# Design review of an antibody Fv against a glycosyltransferase 2-like protein

A helical lysine, contacted by both chains of the starting antibody, marked the centre of the site. The target was a glycosyltransferase 2-like domain-containing protein from Flavobacteriales.

Target sequence: MKISIVTINYNDVSGLERTIKSVQKQTSKDFEHIIIDGGSNDASKELIEKNKSRFSYNISEPDQGVYDAMNKGIKKANGDYLLF

Starting Fv: VH: DVQLQESGPSLVKPSQTLSLTCSVTGDIIDDFELSWIRKFPGNRLEYMGYVNNSGNKYYNPSLKSRISITRDTSKNQYYLDLNSVTTEDTATYYCANLLDDYWGQGTLVTVSA VL: DIVLTQSPATLSVTPGNSVSLSCRASQSIGRYLHWYQQKSHESPRLLIKYAALRASGIPSRFRGRGRGTRFRLSINSVETEDFGMYFCQQDKDNLYTFGGGTKLEIK

Computed backbone of the complex, before any changes:
């Protein structure tokens, strides 16, 4: 059973970092991690790039709000369950 | 959490090979990258190189002809070999994971006849 | 390839005053610039990552800014524990270099 963890982010590099570290500390490795960044202009893009090997998919582009970002994540999810 | 500790000789003669070990304990992620950094007596830092658990390596070009960084995945140990040392290689040597800010406490290596 | 030039080499300050340290990159490194502190007989300590993000546990008197080729670390109201060496470090494209350092010393 595989879980798709979808993280949406916009101009919250500190929150994004906490989430990335939290996912990396999971005792189970039956997951994929997907990052949907809404075109941030803080250091979110750099943080995502440096951690790129930890994600199954990542993108940084403008979006139309939270639900648009969630839909982008759903389209890329390959797991049996979604976790936002 | 991750802990790093350097070990090896504190005195090496000129022209010999400086060999150090970094022992890593704790919950290591799959893409862990182990770097070697040294601090000279004048407080200047020099990045020496890295190896990661995928086998990718980088060596500082100024050291490339003399340096080797390797790992033993079964022991979570990483090794620095620096060949043909001179007194100018006297420094405190650190192993570190820079992405997540883990550092060993450092080990002073003196190169002297 | 990428050279980081720190200035000044030494900065003398009376505790309570504020300072600003400079780091200049020989080519654009985006926000891939990090600041470390190293006190005598200690390992380096990460202060600021990605130009402006304070590392965990770092007091708010430490502030970073910059992008591209010009970066600054500000220390508001310097405390006696802040004296030591400060290094900038870049890791664009997994190519790592340190700047030459700025020594912060008591005036």
């Amino acid at each position: 059973m595989k879980i798709s963890i979808v993280t949406i982010n916009y101009n919250d590099v500190s929150g994004l970092e906490r989430t990335i570290k939290s996912v990396q500390k999971q005792t189970s490795k039956d997951f994929e991690h997907i990052i949907i960044d809404g075109g941030s202009n803080d250091a979110s893009k750099e943080l995502i790039e440096k951690n790129k090997s930890r994600f199954s998919y990542n993108i940084s582009e403008p979006d139309q709000g939270v639900y648009d970002a969630m839909n982008k994540g759903i389209k890329k999810a390959n797991g049996d369950y979604l976790l936002f | 959490d991750v802990q790093l500790q350097e070990s090896g000789p504190s005195l090496v003669k000129p022209s010999q090979t400086l060999s150090l070990t970094c022992s890593v304990t704790g919950d290591i992620i799959d893409d862990f990258e182990l770097s070697w950094i040294r601090k000279f007596p004048g407080n200047r830092l020099e990045y020496m190189g890295y190896v990661n658990n995928s086998g990718n390596k980088y060596y500082n070009p100024s050291l490339k002809s003399r340096i080797s960084i390797t790992r033993d995945t079964s022991k979570n140990q990483y090794y620095l070999d620096l060949n043909s040392v001179t007194t100018e290689d006297t420094a405190t040597y650190y192993c570190a994971n820079l992405l997540d800010d883990y550092w060993g406490q450092g080990t002073l290596v003196t190169v002297s006849a | 390839d990428i050279v980081l030039t720190q200035s000044p080499a030494t900065l003398s300050v009376t505790p309570g005053n504020s300072v600003s340290l400079s780091c200049r990159a020989s080519q654009s490194i985006g926000r891939y610039l990090h600041w470390y502190q190293q006190k005598s007989h200690e390992s380096p300590r990460l202060l600021i990552k990605y130009a402006a993000l304070r590392a965990s546990g770092i007091p708010s008197r430490f502030r970073g800014r910059g992008r591209g080729t010009r970066f600054r670390l500000s220390i508001n109201s310097v405390e006696t524990e802040d004296f030591g060496m400060y290094f900038c470090q870049q890791d664009k494209d997994n190519l790592y270099t340190f700047g030459g350092g700025t020594k912060l010393e008591i005036k």

All structures were predicted, and each outcome came from comparing computed interface scores, with nothing measured. Antibody residues carry H: (heavy) or L: (light) and are numbered sequentially along each chain; target residues have no prefix.

1. Changing H: isoleucine 29 to valine and H: aspartate 100 to glutamine was predicted to destabilize the complex. H:Val29 in CDR-H1 settled against Gln24, but neutral H:Gln100 in CDR-H3 gave up the salt bridge to Arg54, and L:Asn94 lost its hydrogen bond to Lys50. The missing charge pair probably outweighed the new packing.

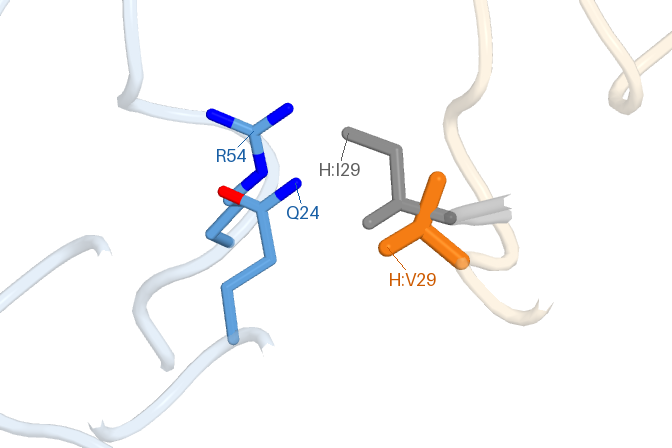
H: isoleucine 29 to valine near Gln24 and Arg54, with the old side chain gray, the new one orange and target residues blue. These views use one predicted model apiece and draw its polar contacts as dashes; the text counts only contacts that most of the models share.

2. The substitution of L: leucine 53 to lysine was far inferior by the score. This CDR-L2 leucine had rested against Val13 and Ser14, and the variant could not be placed reliably. A charged side chain may have suited that partly nonpolar patch poorly.

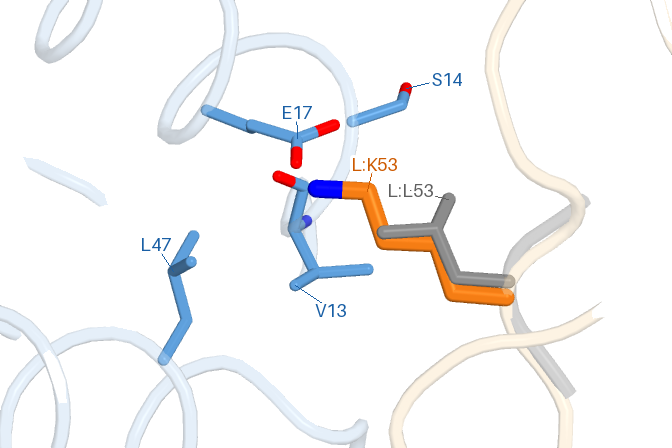
L: leucine 53 to lysine, overlaid on the earlier pose near Val13, Ser14, Glu17 and Leu47.

3. Combining H: leucine 99 to isoleucine with L: tyrosine 50 to glutamate was predicted to destabilize the complex greatly. H:Leu99 in CDR-H3 had touched Lys50 and Arg54, while L:Tyr50 in CDR-L2 had covered Ala43, Glu46, Leu47 and Lys50. No dependable pose emerged, possibly because an acid replaced a broad ring beside Glu46.

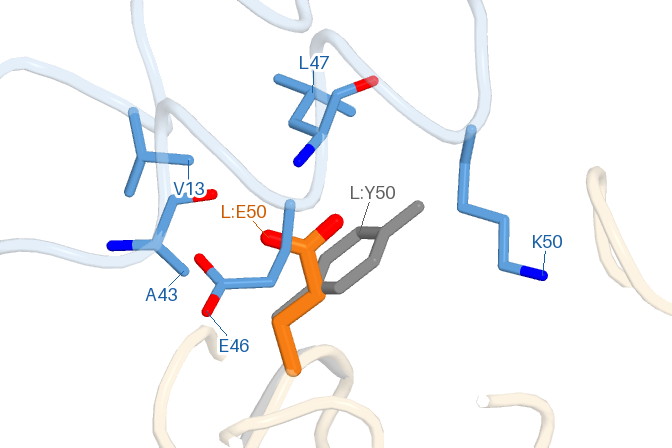
L: tyrosine 50 to glutamate, overlaid on the earlier pose near Ala43, Glu46, Leu47 and Lys50.

4. Changing L: arginine 31 to tyrosine was superior by the score and gave the new running best. In CDR-L1, the tyrosine kept the hydrogen bond to the Asn41 backbone and the packing against Asp42, Ala43 and Glu46. The bond to the Asp42 backbone disappeared, a backbone hydrogen bond to Glu46 appeared, and L:Leu53 shifted from Val13 to Glu17. A flat ring may have fitted this loop-to-helix junction better than flexible arginine.

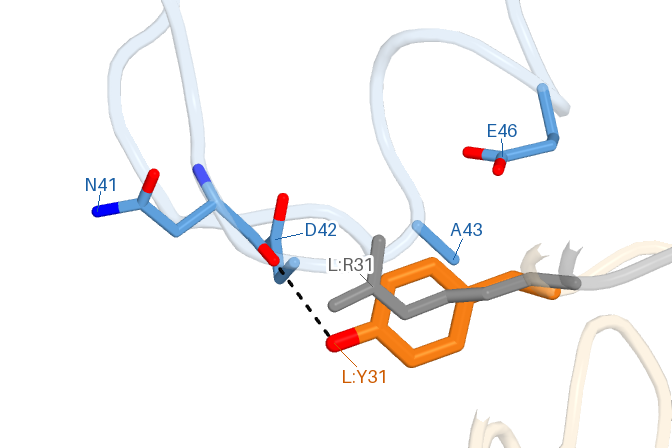
L: arginine 31 to tyrosine beside Asn41, Asp42, Ala43 and Glu46.

5. Together, H: serine 54 to lysine and L: glycine 30 to arginine were predicted to stabilize the complex, and both were carried forward. Where glycine had only grazed Glu46, L:Arg30 in CDR-L1 formed salt bridges with Glu46 and Glu49, although L:Tyr31 lost its backbone bond to Glu46. Neither H:Ser54 nor H:Lys54 in CDR-H2 made steady contact, so charge pairing with the acidic helix face was the likelier cause.

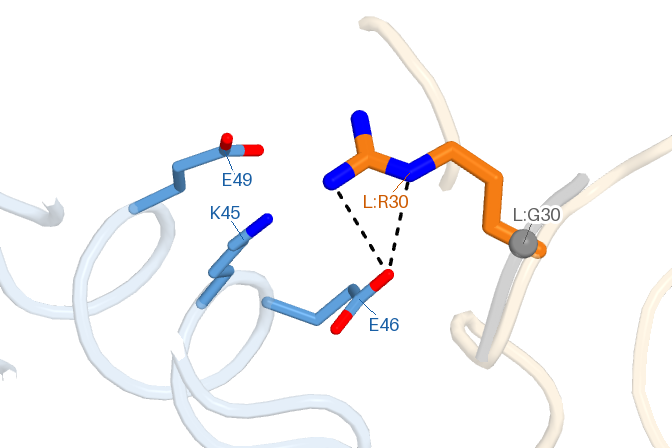
L: glycine 30 to arginine beside Lys45, Glu46 and Glu49.

6. The design with L: arginine 30 to alanine and L: lysine 49 to phenylalanine scored as far inferior. It removed the partner of Glu46 and Glu49 along with the framework lysine that had paired with Glu17. No reliable pose remained, and either lost charge could have been responsible.

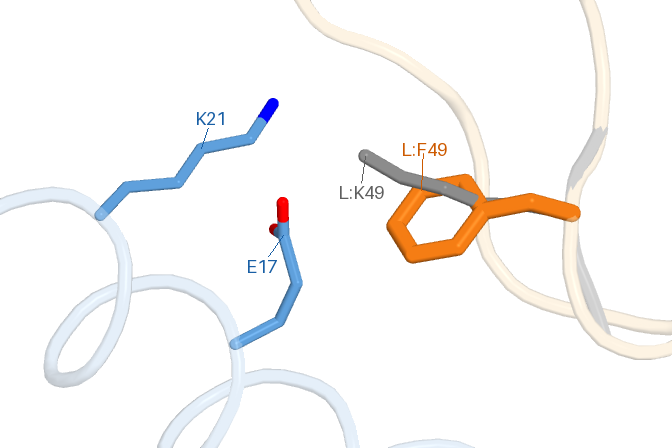
L: lysine 49 to phenylalanine, overlaid on the earlier pose near Glu17 and Lys21.

7. Changing H: isoleucine 29 to proline and H: leucine 99 to arginine was superior by the score, and both entered the running best. Proline gave up the packing that H:Ile29 had by then made against Gln24 and Arg54. H:Leu99 had been only brushing Lys50, Asn51 and Arg54, and its replacement put a positive charge near the positive Arg54. These contacts did not explain the gain.

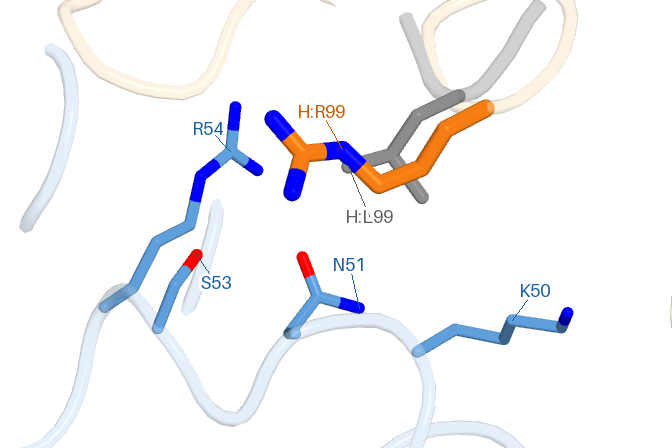
H: leucine 99 to arginine beside Lys50, Asn51, Ser53 and Arg54.

8. Pairing L: tyrosine 32 to leucine with L: tyrosine 50 to histidine was predicted to destabilize the complex severely. L:Tyr32 in CDR-L1 had lain against Glu46 and Lys50 and hydrogen-bonded to Glu49, while L:Tyr50 had covered the adjoining helix surface. The variant had no trustworthy placement, perhaps because smaller side chains could not replace that coverage.

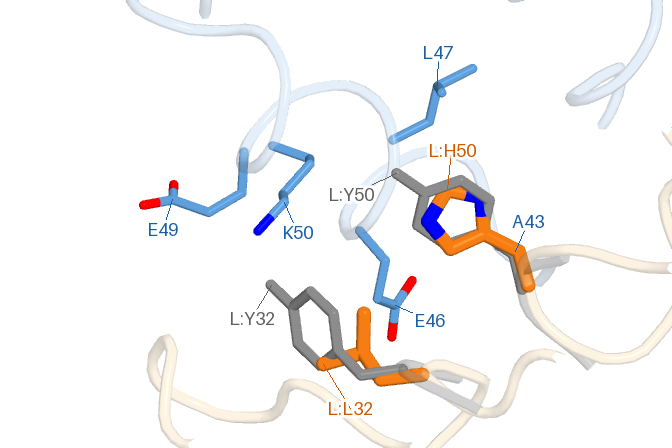
L: tyrosine 50 to histidine and L: tyrosine 32 to leucine, with Ala43, Glu46, Leu47, Glu49 and Lys50.

9. On its own, H: aspartate 100 to serine was far inferior by the score. The salt bridge to Arg54 vanished and the pose shifted, separating H:Asp31 from Ser53 and breaking the bond from L:Asn94 to Lys50. The aspartate thus appeared to hold the wider interface in register.

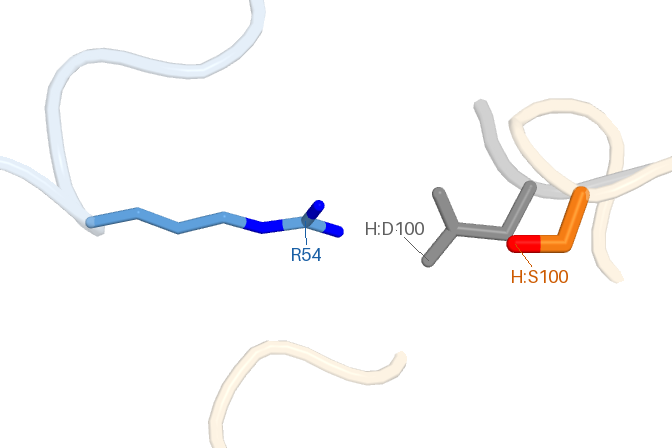
H: aspartate 100 to serine near Arg54.

10. Reverting H: arginine 99 to leucine was predicted to destabilize the complex greatly. No reliable pose was found, even though a like charge beside Arg54 had been removed. Arginine evidently mattered with H:Pro29 present, for reasons the contacts did not reveal.

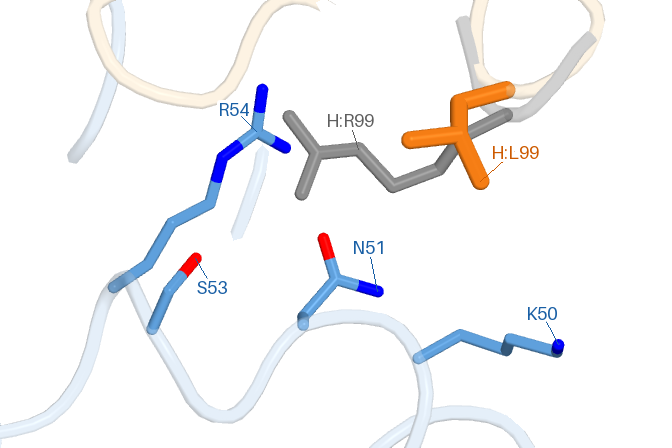
H: arginine 99 to leucine, overlaid on the earlier pose near Lys50, Asn51, Ser53 and Arg54.

11. A design carrying H: aspartate 100 to asparagine and L: tyrosine 50 to arginine scored as far inferior. It neutralized a partner of Arg54 and put a positive charge where a ring had lain over Leu47 and Lys50. Either change might explain why it could not be placed with confidence.

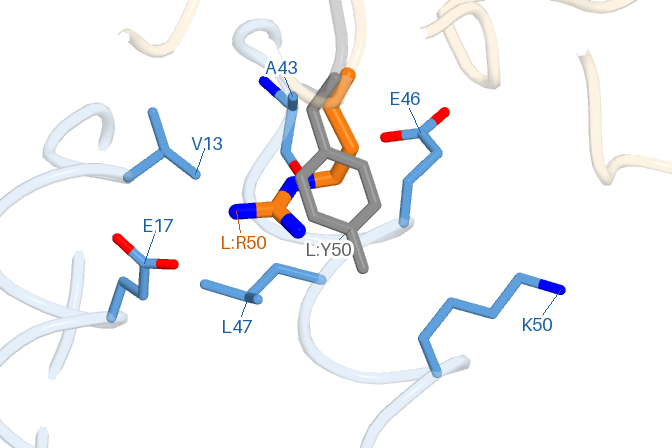
L: tyrosine 50 to arginine, overlaid on the earlier pose near Ala43, Glu46, Leu47 and Lys50.

12. Changing L: tyrosine 31 to aspartate and L: tyrosine 32 to serine brought a large predicted destabilization. The rings had spanned the surface from Asn41 to Lys50, and without them the pose was uncertain. Lost packing and an added acid near Asp42 and Glu46 were both plausible causes.

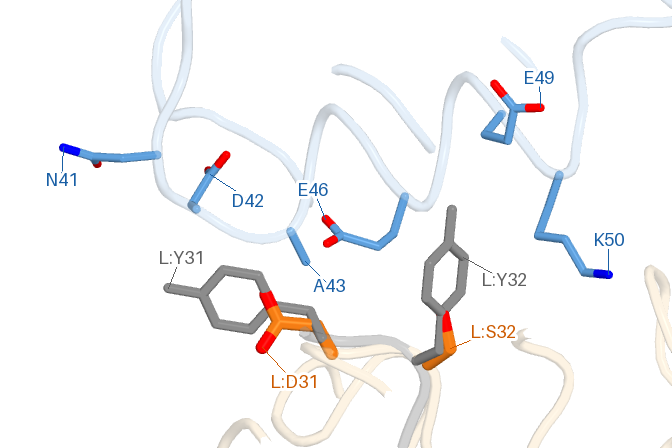
L: tyrosine 31 to aspartate and L: tyrosine 32 to serine, with Asn41, Asp42, Ala43, Glu46, Glu49 and Lys50.

13. The combination of H: aspartate 31 to asparagine and L: arginine 30 to methionine was far inferior by the score. H:Asp31 in CDR-H1 had paired with Arg54, and L:Arg30 with Glu46 and Glu49. Neutral replacements of similar size gave no dependable pose, suggesting that charge mattered at one or both positions.

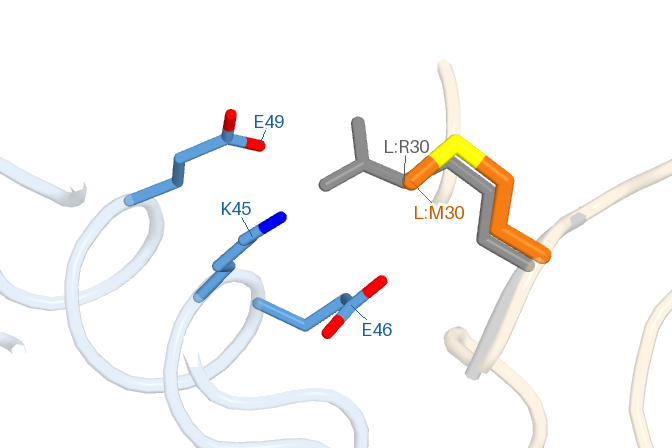
L: arginine 30 to methionine, overlaid on the earlier pose near Lys45, Glu46 and Glu49.

14. The single substitution of H: aspartate 31 to threonine was predicted to destabilize the complex. Aspartate had hydrogen-bonded to Ser53 and formed a salt bridge with Arg54, whereas threonine only skimmed both. A hydroxyl apparently could not stand in for the carboxylate.

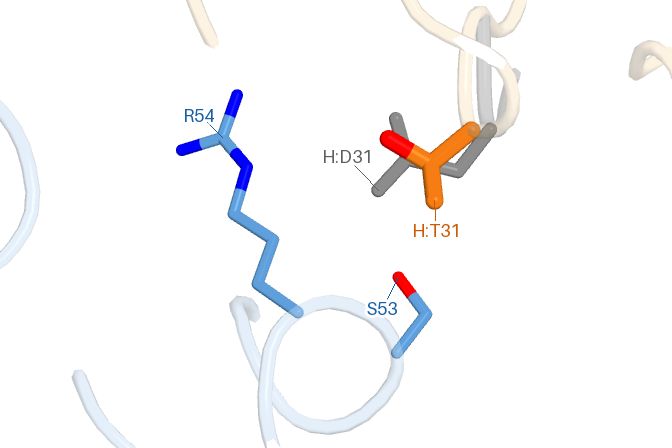
H: aspartate 31 to threonine beside Ser53 and Arg54.

15. With H: aspartate 31 to tyrosine and H: arginine 99 to asparagine, the design scored as far inferior. It lacked both the acid facing Ser53 and Arg54 and the arginine favored in design 10. No reliable pose emerged, and the two effects could not be separated.

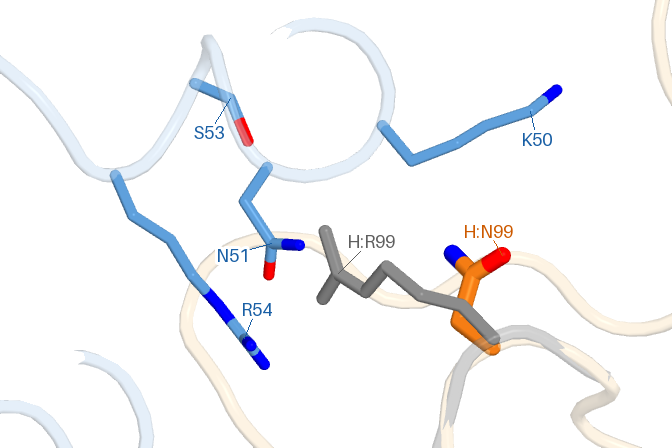
H: arginine 99 to asparagine, overlaid on the earlier pose near Lys50, Asn51, Ser53 and Arg54.

16. Changing H: aspartate 100 to glutamate and L: aspartate 91 to leucine was predicted to destabilize the complex. Glutamate still paired with Arg54, but L:Leu91 in CDR-L3 kept only the backbone hydrogen bond to Lys50, losing the packing and salt bridge. H:Asp31 also let go of Ser53, and L:Asn94 of Lys50. Depriving Lys50 of its acid was a likely cost, though the longer glutamate may have contributed.

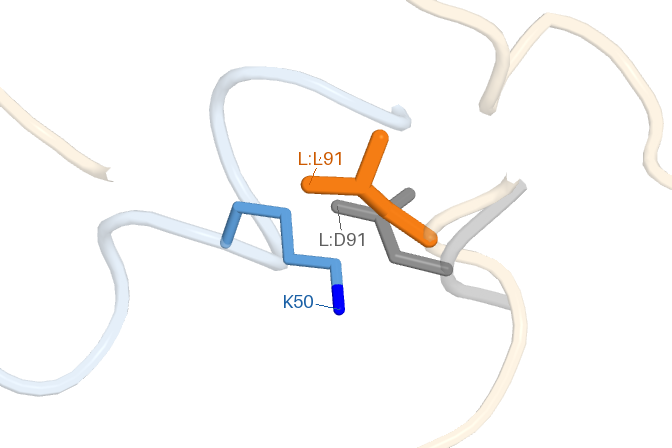
L: aspartate 91 to leucine beside Lys50.

17. Joining H: arginine 99 to tyrosine with L: tyrosine 31 to phenylalanine was far inferior by the score. The variant could not be positioned reliably. Phenylalanine lacked the hydroxyl that had presumably bonded to the Asn41 backbone, but losing H:Arg99 might have been enough by itself.

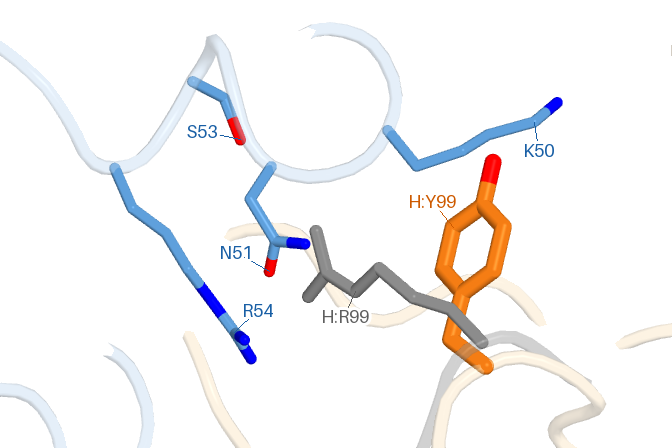
H: arginine 99 to tyrosine, overlaid on the earlier pose near Lys50, Asn51, Ser53 and Arg54.

18. The substitution of L: tyrosine 32 to phenylalanine left the score essentially unchanged and was not kept. The ring still lay against Glu46 and Lys50, and packing replaced the hydrogen bond to Glu49. The ring therefore seemed to matter more than its hydroxyl.

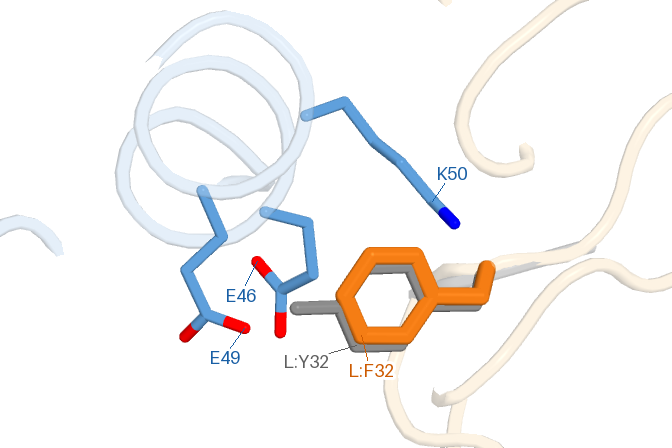
L: tyrosine 32 to phenylalanine beside Glu46, Glu49 and Lys50.

Design 7 was the best overall, far superior to the start by the score, with a moderately confident predicted interface. It carried the new residues H:Pro29, H:Lys54, H:Arg99, L:Arg30 and L:Tyr31.

Final Fv: VH: DVQLQESGPSLVKPSQTLSLTCSVTGDIPDDFELSWIRKFPGNRLEYMGYVNNKGNKYYNPSLKSRISITRDTSKNQYYLDLNSVTTEDTATYYCANLRDDYWGQGTLVTVSA VL: DIVLTQSPATLSVTPGNSVSLSCRASQSIRYYLHWYQQKSHESPRLLIKYAALRASGIPSRFRGRGRGTRFRLSINSVETEDFGMYFCQQDKDNLYTFGGGTKLEIK

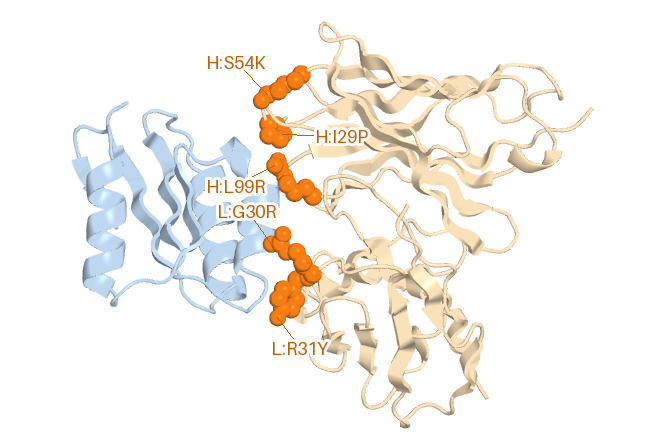
The final complex, with the target pale blue, the binder pale orange and side chains that differ from the start as orange spheres.

The predictions favored a binder that matched the charges along the target helix: acids at H:Asp31 and H:Asp100 for Arg54, an acid at L:Asp91 for Lys50, and a long basic side chain at L:Arg30 for Glu46 and Glu49. They also favored aromatic cover from L:Tyr31, L:Tyr32 and L:Tyr50, with phenylalanine an equal alternative to L:Tyr32. L:Leu53 was preferred to lysine, and H:Arg99 was favored without a clear structural reason. Support for L:Arg30, L:Tyr50, L:Asp91 and the pairing of L:Lys49 with Glu17 came only from double substitutions and was less certain. By these predictions, the changes to avoid were neutralizing the salt-bridge partners, trading the light-chain rings for small or charged side chains, and replacing H:Arg99 merely because it sat near a like charge.